Sequence changes at a nanobody interface with a PilZ domain protein

A tyrosine on a loop of the target, a PilZ domain-containing protein from Desulfobulbus, offers a binder both an aromatic ring and a hydroxyl group. Nearby strands carry a phenylalanine and a tryptophan, and charged residues border the site. The binder is a nanobody of 122 residues, numbered sequentially along its chain rather than by an antibody scheme. All structures are computed, and the effect of each mutation is inferred from predictions rather than measured.

Target sequence: MDKRQYPRIKVRNMHIDVSDGIGACSGTVHDISRSGLCLFDLPARVGRKSASYTVVVSHGDRLFKFRVRPRWQTADRLYKRMGVEIADPPARWRDYVHALEPVARRNG

Starting nanobody: QVQLQESGGGLVQPGGSLRLSCSASGSTSNIYIMGWYRQALGKQRELVANITTGGRIYYIDSVKGRFTISRDNAKNMVYLQMNSLKPEDTAVYFCNAKVVDERDYRTDYDYWGQGTQVTVSS

The predicted pose of the binder on its target:
Amino acid sequence: MDKRQYPRIKVRNMHIDVSDGIGACSGTVHDISRSGLCLFDLPARVGRKSASYTVVVSHGDRLFKFRVRPRWQTADRLYKRMGVEIADPPARWRDYVHALEPVARRNG
Amino acid sequence: QVQLQESGGGLVQPGGSLRLSCSASGSTSNIYIMGWYRQALGKQRELVANITTGGRIYYIDSVKGRFTISRDNAKNMVYLQMNSLKPEDTAVYFCNAKVVDERDYRTDYDYWGQGTQVTVSS
């Protein structure tokens, strides 16, 4: 799980809704890549019951819907953090993230 | 490296109010949780309340409805409004900041202030 090749970009004011089979719960997005997200502020129950989740990510006026798989999560914490991989990242997601990457990486 | 400075403690009668403040300085960009712990004489330090950067809040049961935590992310300040104080609230109150490790988001570092005394006595 440690061979990530895409840059990670810290984001502000990006939010996520996670469908956990019981209902929706919300969190914040700490950083993103073309293939993944790091999620903060999740209820502890998220990640206990399913191998994958449908999420809706919002940032400004943009919405993205896709499936993610947990790759790691914090245990025994009041506020869960979770690293997730996007199962099949849509082109619109990859393009959006690419536009946010540092210019040096885009030219290299 | 985060430095924390508390203020606002003091002596108050039962039923009174105090407002604690804590400012964070130094490398504050990765502070995820700020909060308050307390330690009464002869007791272990216990969590009182905390708040995440995203605004999610936790209180222990004994202070719910009486204490309110709030946070100003732009100023790196956290506040604890303590109302309806009881003698059982007497303790040293410590500001805490949890900083997420940039290299491993499952790891936190805790930083602590020096503490401020709250005494509730008739």

In the starting model, the nanobody's CDR1 and CDR2 gather around that tyrosine, Y79, and the target's D41. CDR3 covers the target's F40 and W72 and forms salt bridges with its K10, R77 and R81. Each variant is made from the running best and compared with it.

Following E102P in CDR3, the complex with the target is predicted to be more stable. The glutamate forms a salt bridge with the target's K10, whereas proline makes no steady contact. The binder's N30 also loses its hydrogen bond to K10, its Y32 shifts its packing from the target's R81 to D41, and its R56 gains a hydrogen bond to the target's S26. Proline may stiffen the loop enough to outweigh the lost charge pair. This variant becomes the running best.

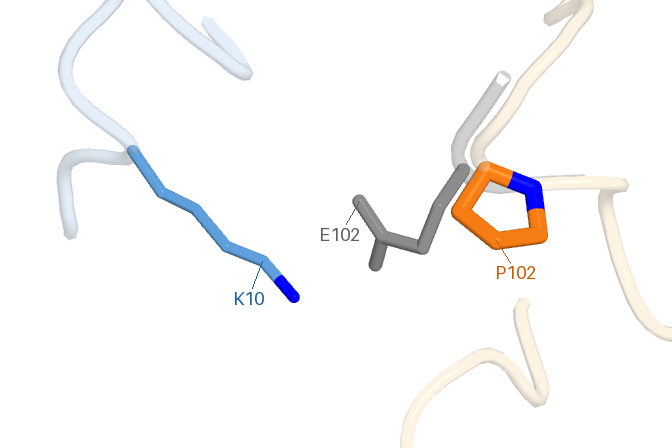
E102P beside the target's K10, with the old side chain in gray, the new one in orange and target residues in blue. In every panel, a dashed line is a polar contact in that particular model; the discussion ignores those that don't recur across predictions.

The R106Y variant, altered in CDR3, is predicted to bind far less tightly than the running best. Arginine lies against the target's W72 and T74, but with tyrosine no reliable complex emerges. A rigid, neutral ring may be a poor substitute for a flexible cation next to tryptophan.

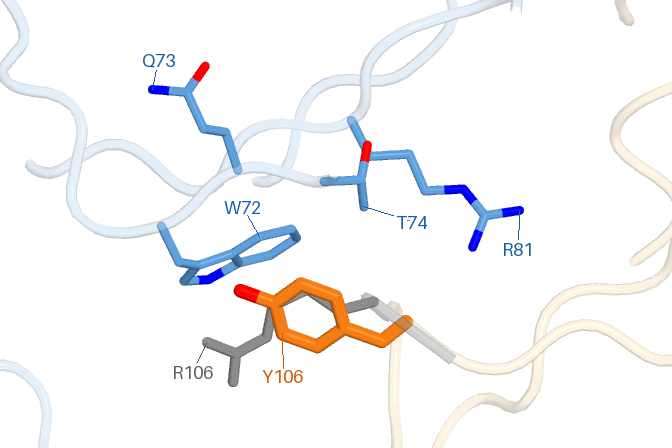
R106Y with the target's W72, Q73, T74 and R81.

For I33G in CDR1, the prediction is a large setback. Isoleucine rests against the target's Y79, and the glycine variant cannot be placed with confidence. Removing the side chain probably takes away a nonpolar support for the ring.

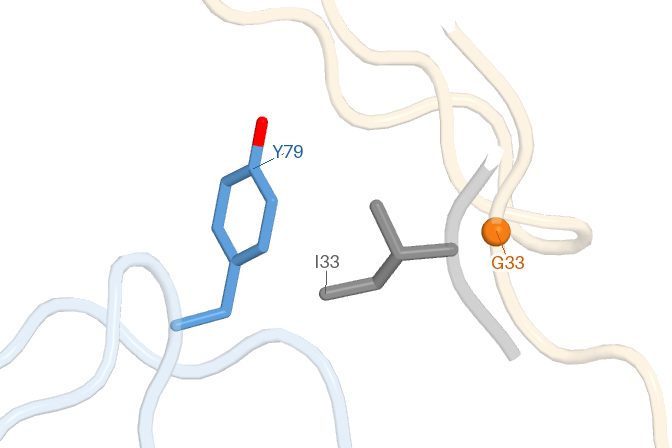
I33G with the target's Y79.

Following V100L and Y105P together in CDR3, the modelled complex is more stable. Leucine keeps the valine's contact with the target's F40 but not with R81. Proline gives up the tyrosine's packing on the target's H30 and D31 and its hydrogen bond to D31, while retaining contact with C38, F40 and W72 and the backbone hydrogen bond to R81. A compact, rigid ring may suit this nonpolar patch, although the mutations are not tested separately. Both join E102P in the running best.

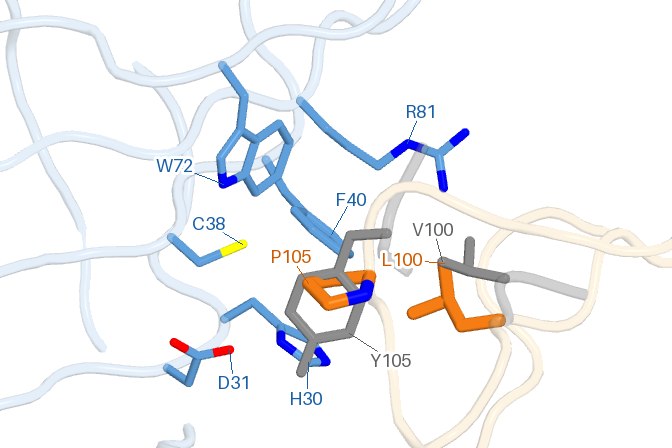
Y105P and V100L with the target's H30, D31, C38, F40, W72 and R81.

With T53S in CDR2 and L100V in CDR3, the nanobody is expected to bind about as tightly as the running best. Neither residue at position 53 holds a steady contact, and valine meets the target's F40 as leucine does, so either aliphatic side chain appears adequate. The running best keeps T53 and L100.

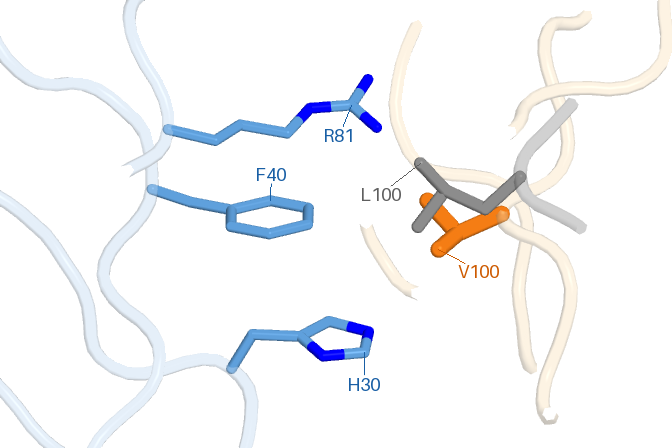
L100V with the target's H30, F40 and R81.

The pairing of N30H in CDR1 with N50D in CDR2 amounts to a large predicted setback. Histidine only grazes the target's K10, to which N30 hydrogen-bonds in the running best. Aspartate trades the asparagine's hydrogen bond and packing with the target's Y79 for a salt bridge with R77, which also gains a hydrogen bond from the binder's Y37. The binder's I33 and T52 come away from Y79, and its R56 loses a hydrogen bond to the target's S26. The loosened hold on Y79 may explain the result, but neither mutation can be singled out.

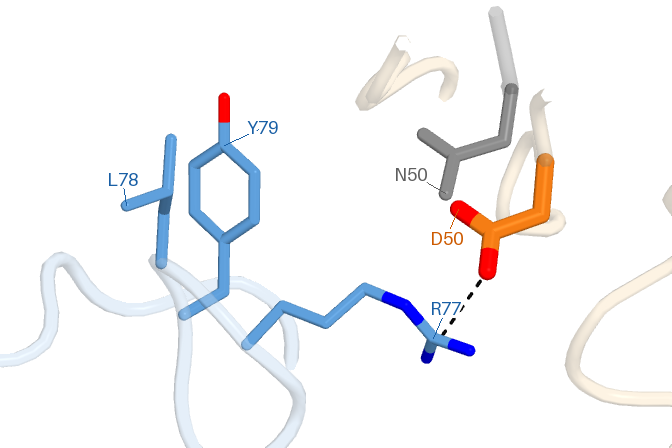
N50D with the target's R77, L78 and Y79.

Following Y58F in CDR2 and D108P in CDR3, the computed complex is much less stable. In the running best, Y58 lies on the target's L78 and bonds to Y79 through its backbone, while D108 forms a salt bridge with the target's R81. The variant has no dependable binding mode. Phenylalanine could in principle keep the tyrosine's contacts, so suspicion falls on the proline, without proof.

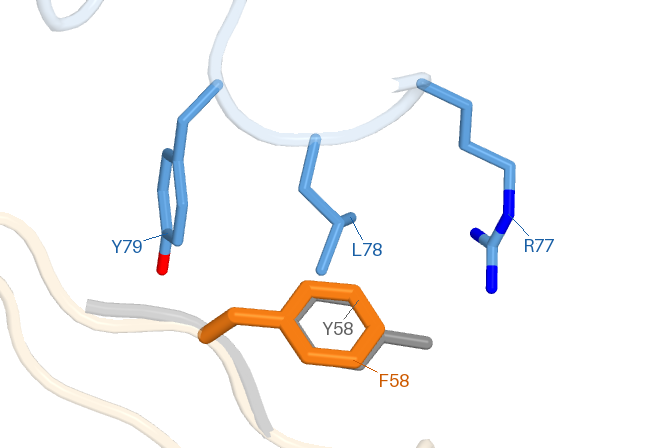
Y58F laid onto the earlier design's pose, with the target's R77, L78 and Y79.

The D108Y variant is predicted to bind much less tightly. Tyrosine still reaches the target's R81, but packing replaces the salt bridge, which suggests that this arginine is better served by an opposite charge than by a ring.

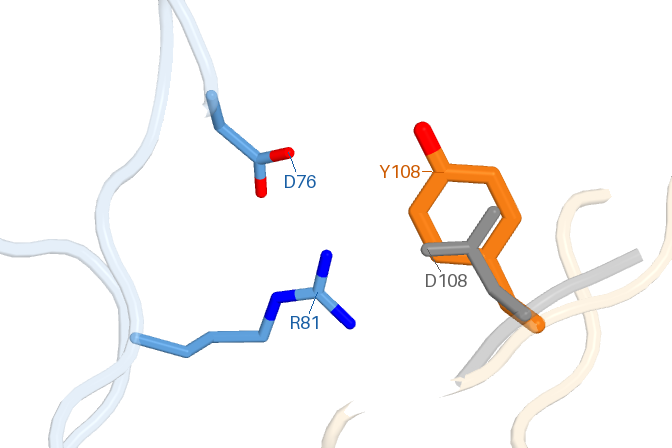
D108Y with the target's D76 and R81.

V99N in CDR3 is a large setback in the prediction. The valine has no steady contact with the target, yet the asparagine variant finds no convincing orientation. The contacts do not explain this, though valine may help to shape the loop.

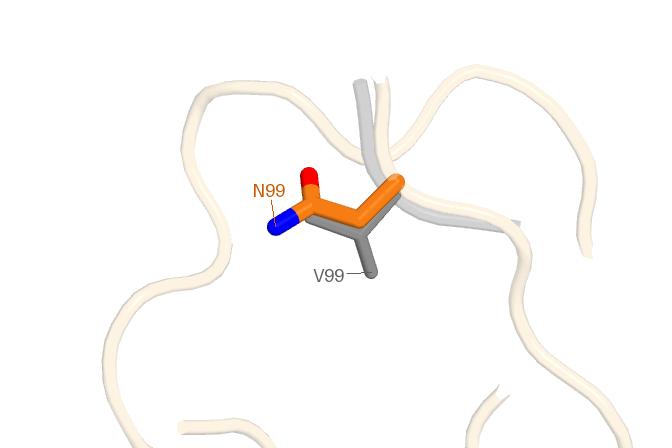
V99N laid onto the earlier design's pose, with no target residue close enough to be drawn.

Following R106N, the complex is expected to be far less stable. Arginine lies along the target's W72, and with asparagine the model settles on no clear arrangement. Both asparagine and tyrosine lack the positive charge and long flexible chain, either of which may matter beside the indole ring.

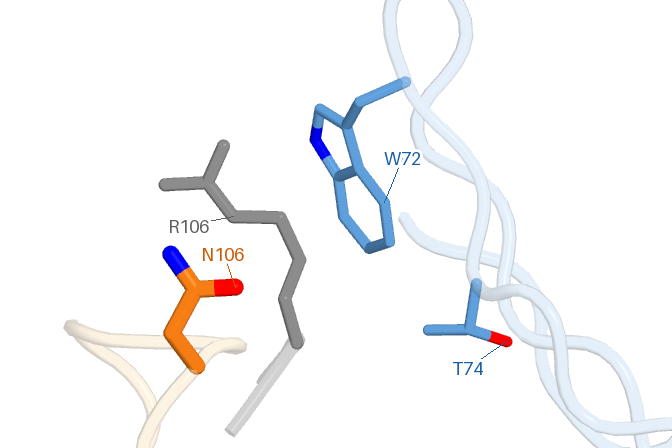
R106N laid onto the earlier design's pose, with the target's W72 and T74.

The T52V variant, altered in CDR2, is modelled as binding far less tightly than the running best. Threonine packs against the target's D41 and Y79 and hydrogen-bonds to D41. Valine has almost the same shape but yields no reliable complex, pointing to the hydroxyl as the important feature.

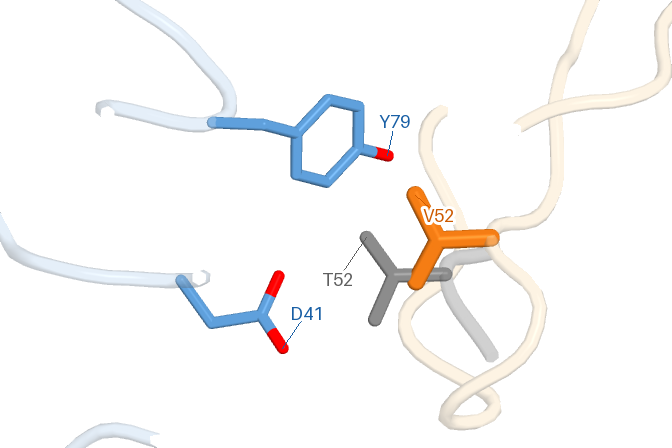
T52V with the target's D41 and Y79.

For N50F, the computed result is a large setback. Asparagine both touches and hydrogen-bonds to the target's Y79, whereas the phenylalanine variant cannot be positioned confidently. The ring offers no such bond and may crowd the tyrosine.

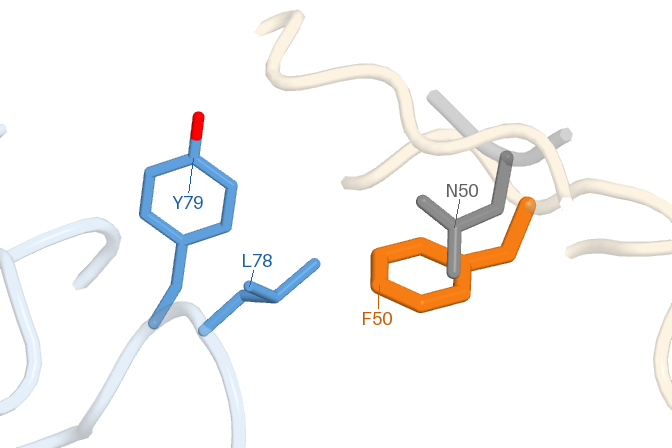
N50F with the target's L78 and Y79.

Following N50I, the predicted complex is also much less stable. Isoleucine is closer to asparagine in size, yet again no trustworthy structure replaces the contacts with the target's Y79. Taken with the aspartate and phenylalanine variants, this suggests a preference for a small, neutral, polar side chain.

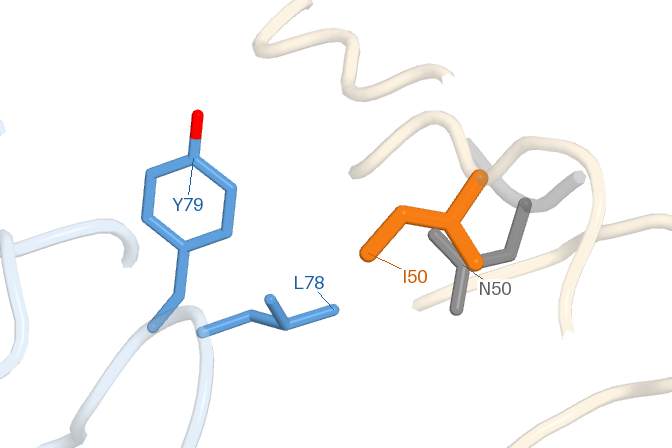
N50I with the target's L78 and Y79.

With Y58G and L100R, the nanobody is predicted to bind far less tightly. Glycine removes the ring that covers the target's L78, and arginine puts a charge where leucine meets the target's F40, close to the positive R81. The binding mode becomes uncertain, and either mutation could be responsible.

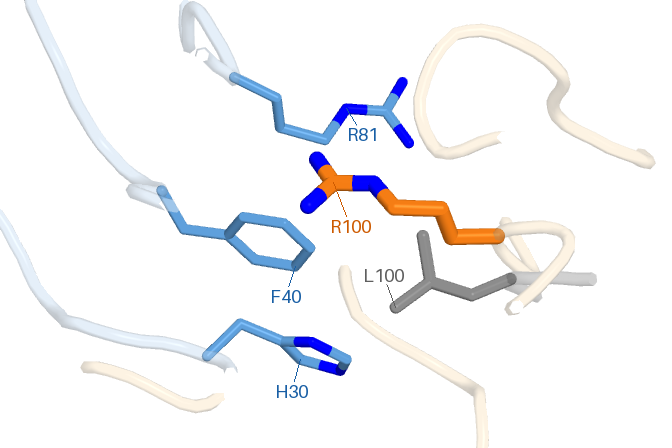
L100R laid onto the earlier design's pose, with the target's H30, F40 and R81.

L100F is likewise a large predicted setback. Leucine's contact with the target's F40 gives way to no well-defined complex. Since valine and leucine both fit, the space probably accepts a modest aliphatic group but not an aromatic ring.

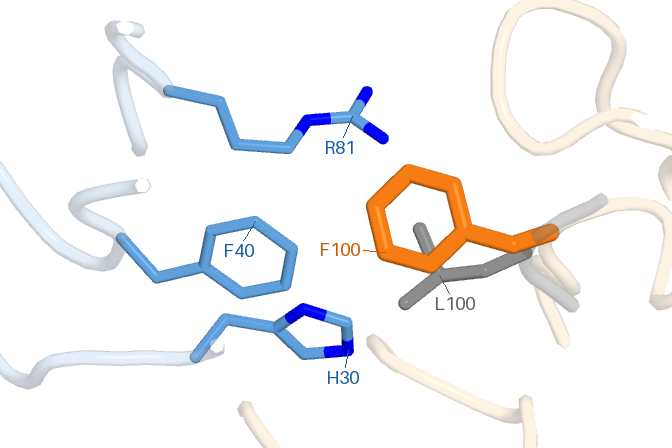
L100F laid onto the earlier design's pose, with the target's H30, F40 and R81.

Following L100V and D108S, the modelled complex is less stable. Valine preserves the contact with the target's F40, while serine reduces the salt bridge with R81 to a hydrogen bond. Because L100V made little difference alongside T53S, the lost charge is the likelier cause. The decline is milder than with D108Y, perhaps because a polar bond survives.

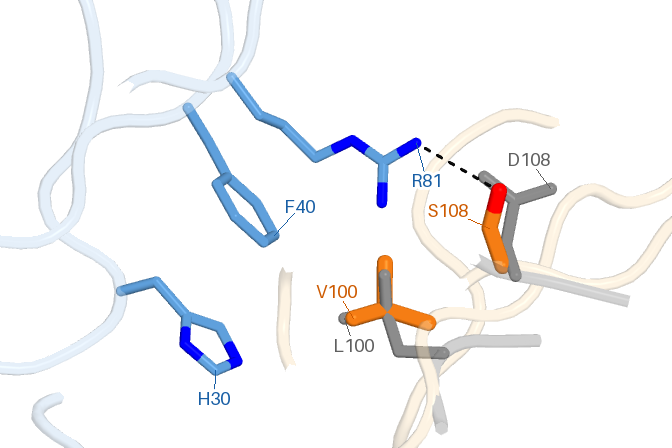
L100V and D108S with the target's H30, F40 and R81.

The variant combining I57L in CDR2 with R106N is expected to bind far less tightly than the running best. I57 only brushes the target's Y79, R106 rests on its W72, and the variant has no credible placement. R106N alone has a similar effect, so little is learned about the leucine.

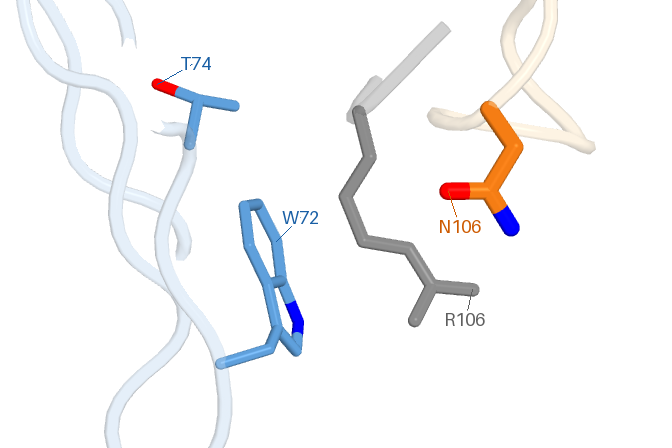
R106N laid onto the earlier design's pose, with the target's W72 and T74.

For I33F, the model indicates a large setback. The isoleucine's packing against the target's Y79 is replaced by no dependable arrangement. As glycine also fares badly, the position seems to need a side chain of intermediate size.

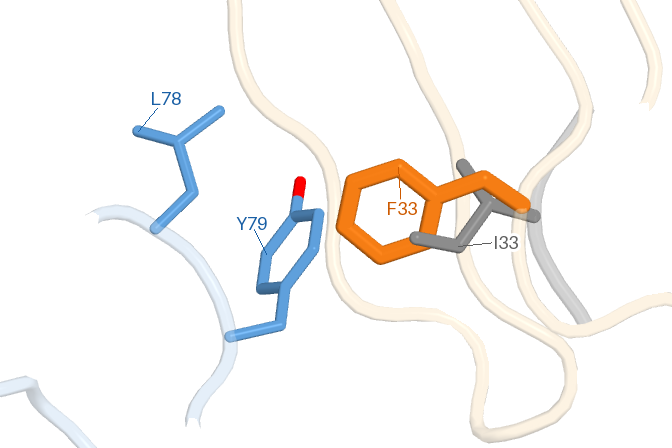
I33F with the target's L78 and Y79.

Following D108F, the complex is predicted to be far less stable. Like tyrosine, phenylalanine lies against the target's R81 without forming a salt bridge, reinforcing the inference that charge pairing matters here.

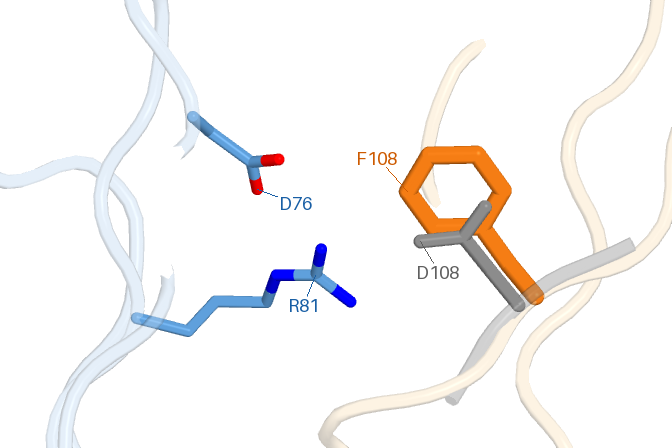
D108F with the target's D76 and R81.

The best design overall carries V100L, E102P and Y105P, all in CDR3. It is predicted to bind far better than the starting nanobody, although its modelled interface is only moderately certain.

Final nanobody: QVQLQESGGGLVQPGGSLRLSCSASGSTSNIYIMGWYRQALGKQRELVANITTGGRIYYIDSVKGRFTISRDNAKNMVYLQMNSLKPEDTAVYFCNAKVLDPRDPRTDYDYWGQGTQVTVSS

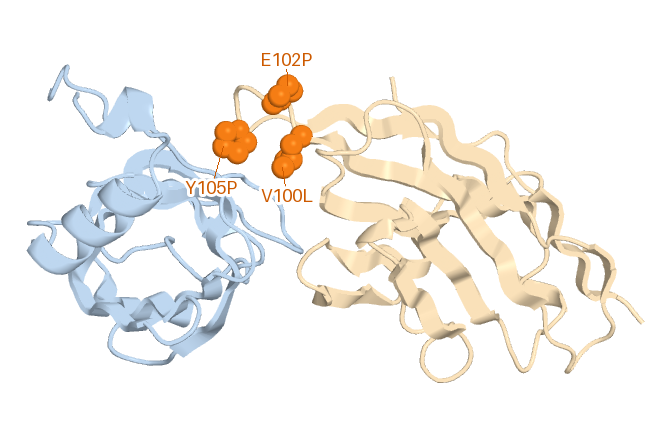
The final complex, with the target in pale blue, the binder in pale orange and the side chains that differ from the start as orange spheres.

The predictions favor a binder that encloses the target's Y79 with closely fitted side chains: a medium-sized aliphatic residue at 33, a neutral amide at 50 and a threonine at 52 whose hydroxyl reaches the target's D41. The binder's Y32, R56 and Y58 complete this region, though their individual contributions are not isolated. In CDR3, the predictions favor leucine or valine at 100 against the target's F40, arginine at 106 against W72 and aspartate at 108 opposite R81. Prolines at 102 and 105 belong to the favored design, even at the cost of polar contacts with the target's K10 and D31.

The predictions disfavor aromatic replacements at binder positions 33, 50, 100, 106 and 108, removal of the side chain at 33, and loss of hydrogen bonding at 50 or 52 or of charge at 106 or 108. They also favor keeping valine at 99, despite its lack of steady contact with the target.